Student: A tyrosine sits among the leucines and alanines of the helical site on our target, a heavy-metal resistance protein from Maribacter.

The target sequence is MLERKLLLLFFVFATPFLRAQDDCILGVGITPDSTLVEIFQLNEEQTEKVRNWSAELKYRNELLNNQADNLLKRHPQNSPGELGVLAEKYKVISDSMEIVQRLVDIRTLKVFNEKQYELYLNLCEKAYRQPYRVVPTNYRDSIPDK

The starting minibinder is SIPIDVFLIFAQILEAIEEGDDERVEALIREARREIARIPEDFARQARRLEESLGRVIEKFERSKRERAQ

How does the binder meet that tyrosine?

Tutor: All structures and outcomes here are computed predictions, not measurements. The tyrosine is the target's Tyr90, and the binder's first and third helices both reach it. The first also covers the target's Pro80, Leu83 and Ala87, while the third meets polar residues including Asn65 and Asp69.

Student: The first trial puts leucine in place of the binder's Phe10, which rests against the target's Leu83. Should it be considered a gain-of-binding variant?

Tutor: Yes, it gains predicted binding and becomes the running best. Leu10 keeps that contact, and the binder's Pro3 takes over from Ile2 against the target's Tyr90. The smaller hydrophobic side chain may let the helix settle better.

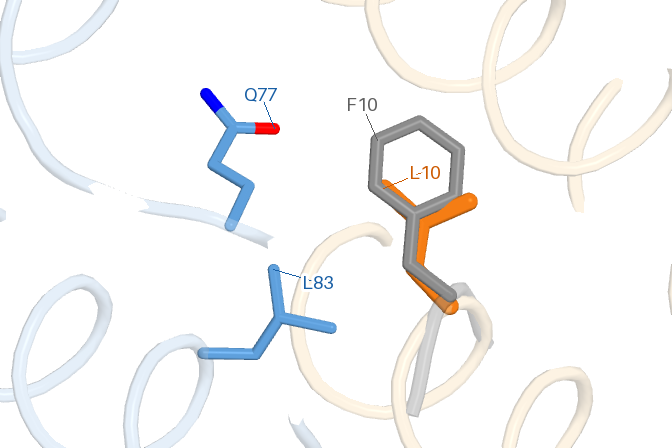
Leucine (orange) in place of Phe10 (gray), with the target's Gln77 and Leu83 in blue. Here and below, any dashes link polar atoms that lie close in one sampled model; some don't hold up in repeat predictions, and the text doesn't count them.

Student: Would you expect histidine in place of that Leu10, beside Leu83, to help the binder engage the target?

Tutor: No, it should hinder engagement greatly, and Leu10 stays. No reliable bound arrangement is predicted, so there are no new contacts to read. A polar ring probably suits this greasy spot poorly.

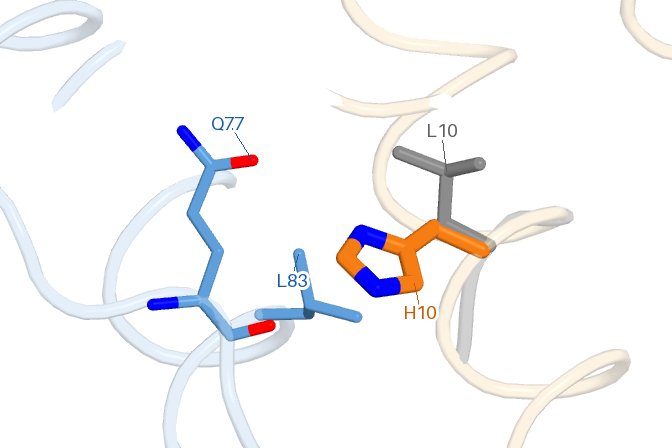
Histidine in place of Leu10, laid onto the earlier design's pose near the target's Gln77 and Leu83.

Student: The binder's Leu14 lies against Ser79 and Pro80 in a target loop. Is glutamate in its place bad news for binding?

Tutor: Yes, predicted binding suffers badly. The variant has no trustworthy modelled complex. Perhaps a carboxylate gives up too much water against this loop and gets little in return.

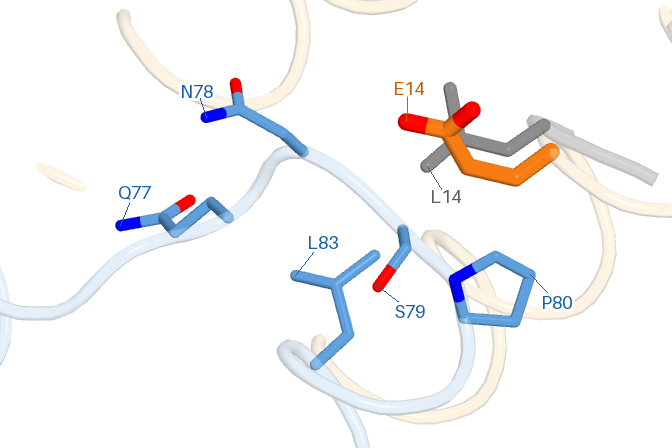
Glutamate in place of Leu14, with the target's Gln77 to Pro80 and Leu83.

Student: Is the interaction likely to be reinforced by serine in place of the binder's Pro3, which leans on the target's Tyr90?

Tutor: No, it is predicted to be severely undermined. Ser3 still touches Tyr90, but the binder's Leu10 leaves Leu83 and its Arg49 leaves Lys73, while its Leu14 and Phe43 pick up contacts. A small polar residue may cover the tyrosine ring poorly and let the binder shift.

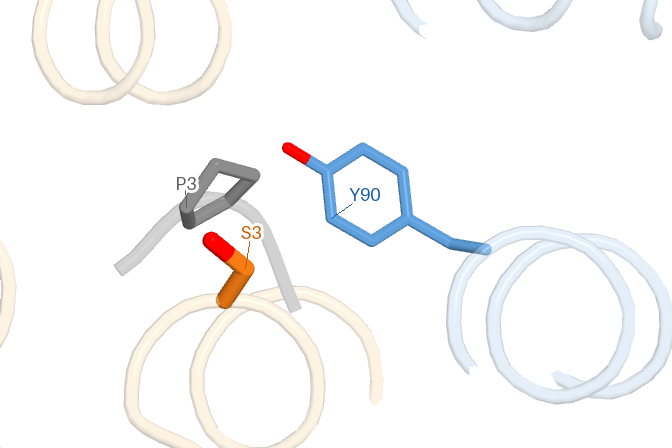
Serine in place of Pro3, beside the target's Tyr90.

Student: The binder's Phe7 nestles among the target's Leu72, Leu86, Ala87 and Tyr90. Could leucine in its place weaken the interaction?

Tutor: Unlikely; it is predicted to strengthen it, and Leu7 joins Leu10 in the running best. It keeps those neighbours except Tyr90, and the binder's Leu14 now reaches the target's Leu83. Less bulk here may let the helix lie closer.

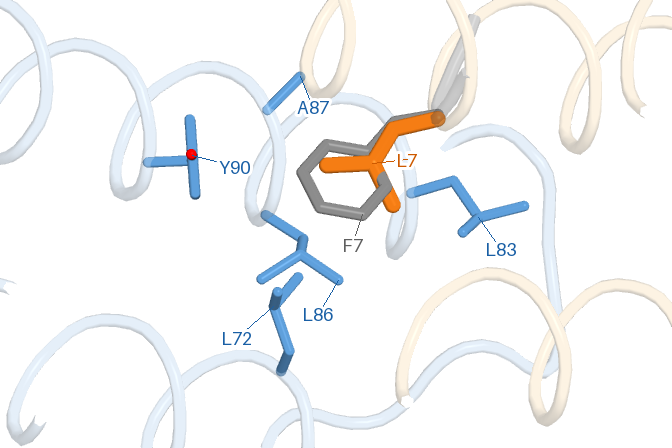
Leucine in place of Phe7, among the target's Leu72, Leu83, Leu86, Ala87 and Tyr90.

Student: The binder's Ser1 only grazes the target's Tyr90 and Ser94. Should tyrosine in its place count as a gain-of-binding variant?

Tutor: No, it loses a great deal of predicted binding. Tyr1 makes equally faint contact, and the salt bridge from the binder's Arg45 to the target's Glu62 disappears. That loss may matter, but the local contacts don't explain so large a drop.

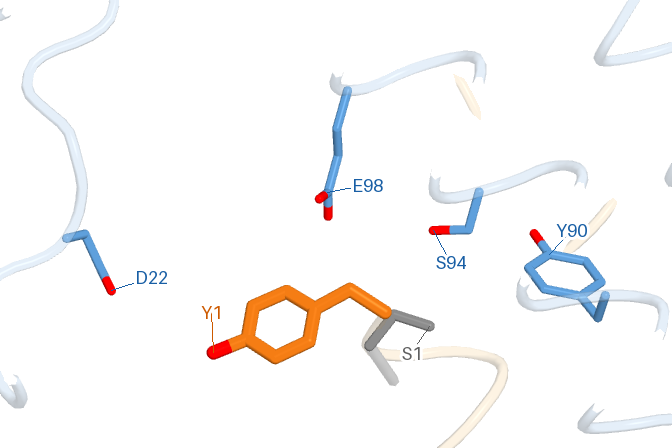
Tyrosine in place of Ser1, with the target's Asp22, Tyr90, Ser94 and Glu98.

Student: Asp42, in a binder loop, just brushes the target's Ile30 and Asn65. Would you expect arginine in its place to help engagement?

Tutor: Yes, it is expected to help, and Arg42 enters the running best. It lies against Ile30, and contacts seen in the starting design return: the binder's Phe43 meets Asn65, and its Gln46 hydrogen-bonds to Tyr90. Arginine's long side chain probably reaches surface that aspartate cannot.

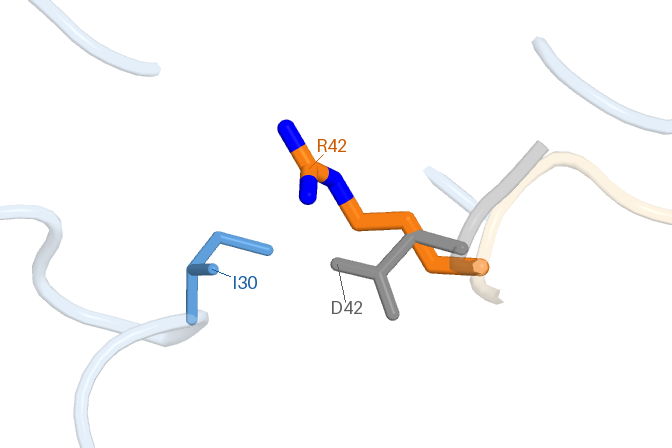
Arginine in place of Asp42, beside the target's Ile30.

Student: Frankly, is tryptophan in place of the binder's Leu7, against the target's Leu72, Leu86 and Ala87, bad news for binding?

Tutor: Yes, modelled binding suffers heavily. Trp7 keeps those partners and adds Tyr90, but the binder's Leu10, Phe43 and Gln46 lose touch with Leu83, Asn65 and Ala68, respectively. The big ring seems to wedge the surfaces apart, so an extra local contact can be costly.

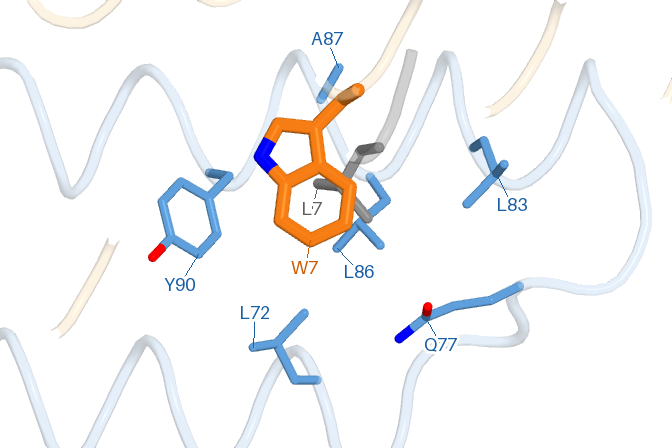
Tryptophan in place of Leu7, with target residues including Leu72, Leu86, Ala87 and Tyr90.

Student: The binder's Gln46 hydrogen-bonds to the target's Asn65 and Tyr90 and sits against Ala68 and Leu72. Is tyrosine in its place likely to reinforce the interaction?

Tutor: No, the predicted interaction is undermined. Tyr46 bonds to both the side chain and backbone of Asn65 and touches Ala68, Asp69 and Leu72, but lets go of Tyr90. The binder's Arg42 and Phe43 also lose their packing, suggesting that the ring displaces their loop.

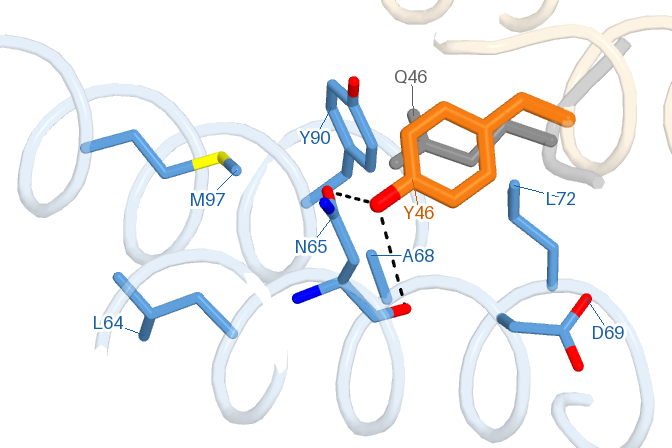
Tyrosine in place of Gln46, with target residues including Asn65, Ala68, Asp69, Leu72 and Tyr90.

Student: The binder's Leu14 now covers the target's Ser79, Pro80 and Leu83. Could arginine in its place weaken the interaction?

Tutor: Unlikely; predicted binding stays similar, and the running best keeps leucine. Arg14 trades Leu83 for Asn78 and hydrogen-bonds to the target's backbone at Gln77 and Asn78. Backbone oxygens there could explain why a hydrogen-bond donor is tolerated while glutamate is not.

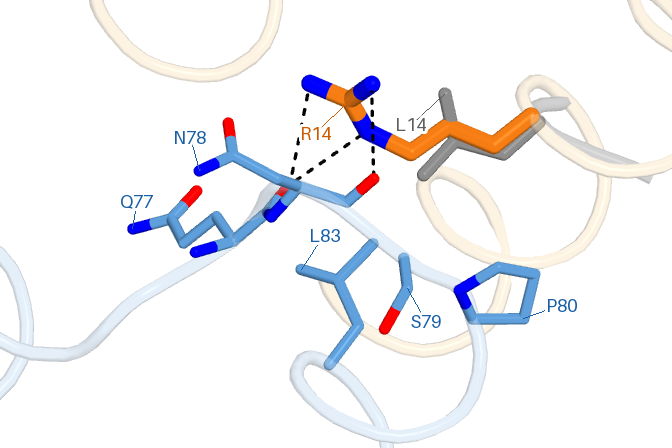
Arginine in place of Leu14, with the target's Gln77 to Pro80 and Leu83.

Student: The binder's Glu15 touches the target's Pro80. Should arginine in its place be considered a gain-of-binding variant?

Tutor: No, the computed effect is neutral, so Glu15 stays. Arg15 touches Pro80 too. That contact probably uses the carbon stem both residues share, with charge mattering little.

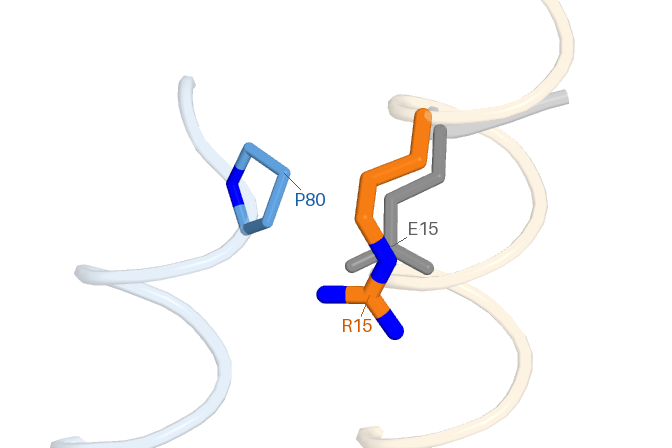
Arginine in place of Glu15, beside the target's Pro80.

Student: Would you expect threonine in place of the binder's Ile4, which meets the target's Tyr90 and Lys91, to help engagement?

Tutor: No, modelled engagement seems unaffected, and Ile4 remains. Thr4 meets the target's Ala87 instead, as does the binder's Leu8, while Gln46 loses its hydrogen bond to Tyr90. The gains and losses may cancel.

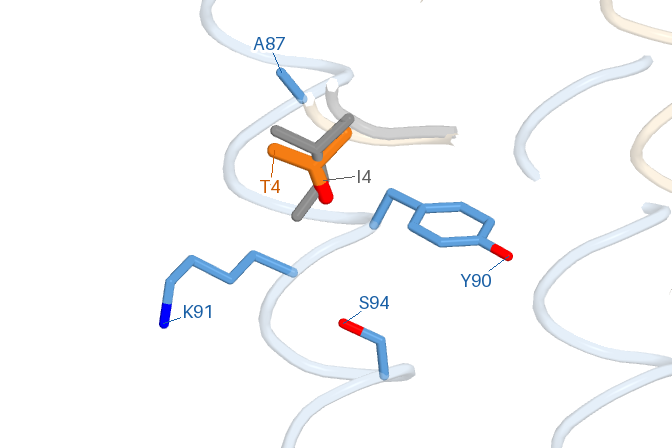
Threonine in place of Ile4, with the target's Ala87, Tyr90, Lys91 and Ser94.

Student: In the running best, Leu8 hardly reaches the target's Ala87. Is alanine in its place bad news for binding?

Tutor: No, the prediction is neutral news, and the substitution is not kept. Ala8 has no lasting contact with the target, so there was presumably little to lose.

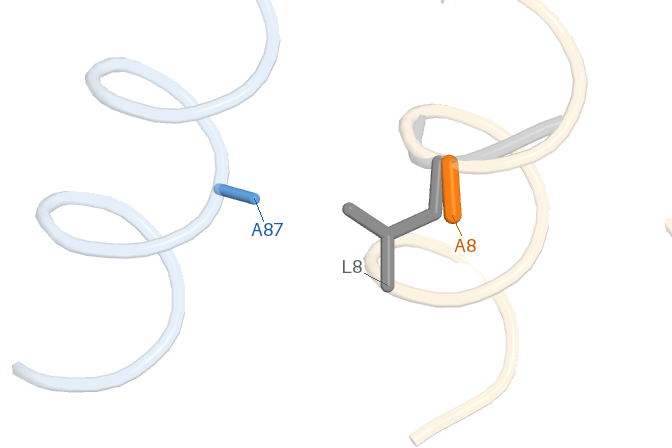
Alanine in place of Leu8, near the target's Ala87.

Student: Is the interaction likely to be reinforced by valine in place of the binder's Arg42, which lies on the target's Ile30?

Tutor: No, it is expected to be undermined. Val42 still touches Ile30, so the contacts leave this unexplained. Arginine's reach or positive charge may matter, since valine and aspartate lack both.

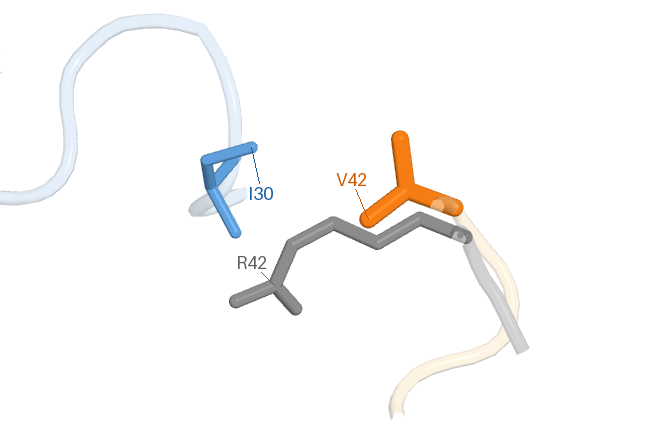
Valine in place of Arg42, beside the target's Ile30.

Student: Could threonine in place of the binder's Leu7, amid the target's Leu72, Leu86 and Ala87, weaken the interaction?

Tutor: Unlikely; computed binding stays similar, and Leu7 is retained. Thr7 exchanges Leu72 for Leu83, the binder's Leu8 reaches Ala87, and its Gln46 loses the hydrogen bond to Tyr90. Beside phenylalanine and tryptophan, this suggests that modest size matters more here than greasiness.

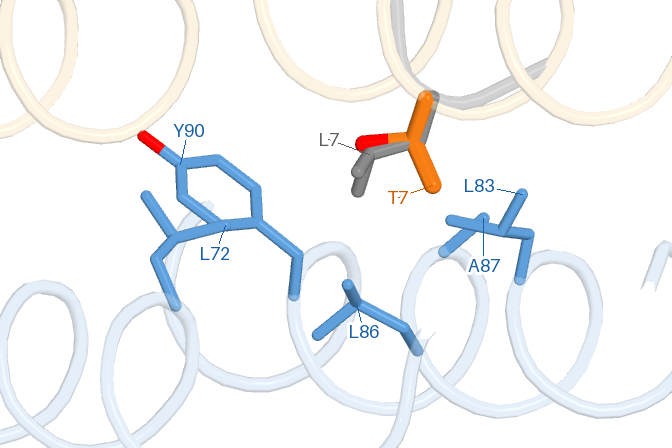
Threonine in place of Leu7, among the target's Leu72, Leu83, Leu86, Ala87 and Tyr90.

Student: Should valine in place of the binder's Pro3, against the target's Tyr90, be considered a gain-of-binding variant?

Tutor: No, predicted binding is about level, so proline stays. Val3 also rests on Tyr90. Given serine's result, the position seems to need a nonpolar surface, which need not be proline's ring.

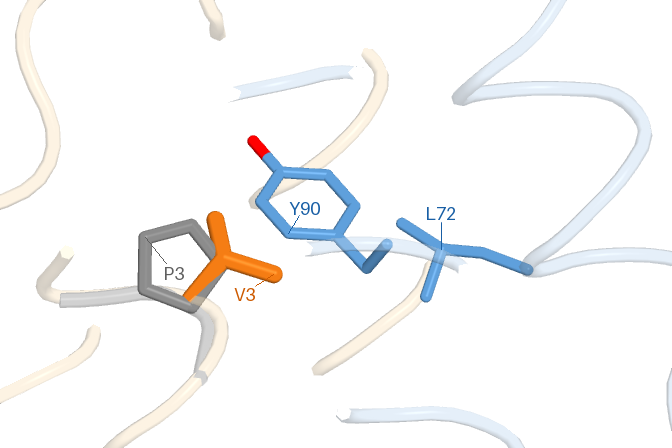
Valine in place of Pro3, with the target's Leu72 and Tyr90.

Student: Would you expect tyrosine in place of the binder's Leu14, over the target's Ser79, Pro80 and Leu83, to help engagement?

Tutor: No, engagement seems unaffected in the prediction. Tyr14 touches Asn78, Pro80 and Leu83 and hydrogen-bonds to the backbone of Gln77. Like arginine, it offers carbon surface and a donor, which apparently serve about as well as leucine.

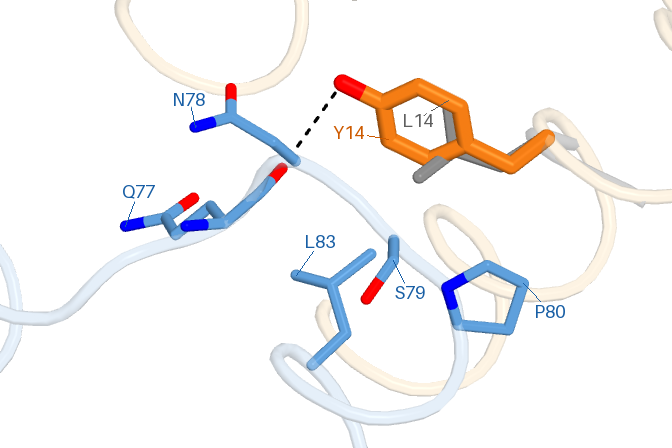
Tyrosine in place of Leu14, with the target's Gln77 to Pro80 and Leu83.

Student: Which design is best overall?

Tutor: The one with leucine in place of both Phe7 and Phe10 and arginine in place of Asp42. It is predicted to bind far better than the start, with a confidently modelled interface.

Its sequence is SIPIDVLLILAQILEAIEEGDDERVEALIREARREIARIPERFARQARRLEESLGRVIEKFERSKRERAQ

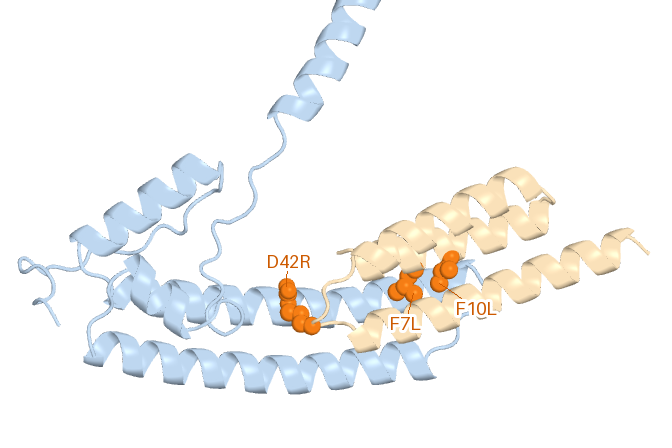
The final complex, with the target pale blue, the binder pale orange, and the binder's Leu7, Leu10 and Arg42 as orange spheres.

Student: So what does this target want from a binder?

Tutor: The predictions favor compact, mostly nonpolar side chains along the binder's first helix: proline or valine at position 3 against the target's Tyr90, leucine or threonine at 7 by Leu86 and Ala87, and leucine at 10 on Leu83. Position 14 accepts leucine, arginine or tyrosine over Pro80, while 4, 8 and 15 tolerate the substitutions tried.

They also favor arginine at 42 against the target's Ile30, and glutamine at 46 linking Asn65 and Tyr90. The binder's Phe43 on Met97 and its Arg49 salt bridge to Asp69 add to the modelled interface, though no trial varies them.

In the binder, the predictions argue against aromatic bulk at 7 and 10, tyrosine at 1 or 46, serine at 3, histidine at 10, glutamate at 14, and aspartate or valine at 42.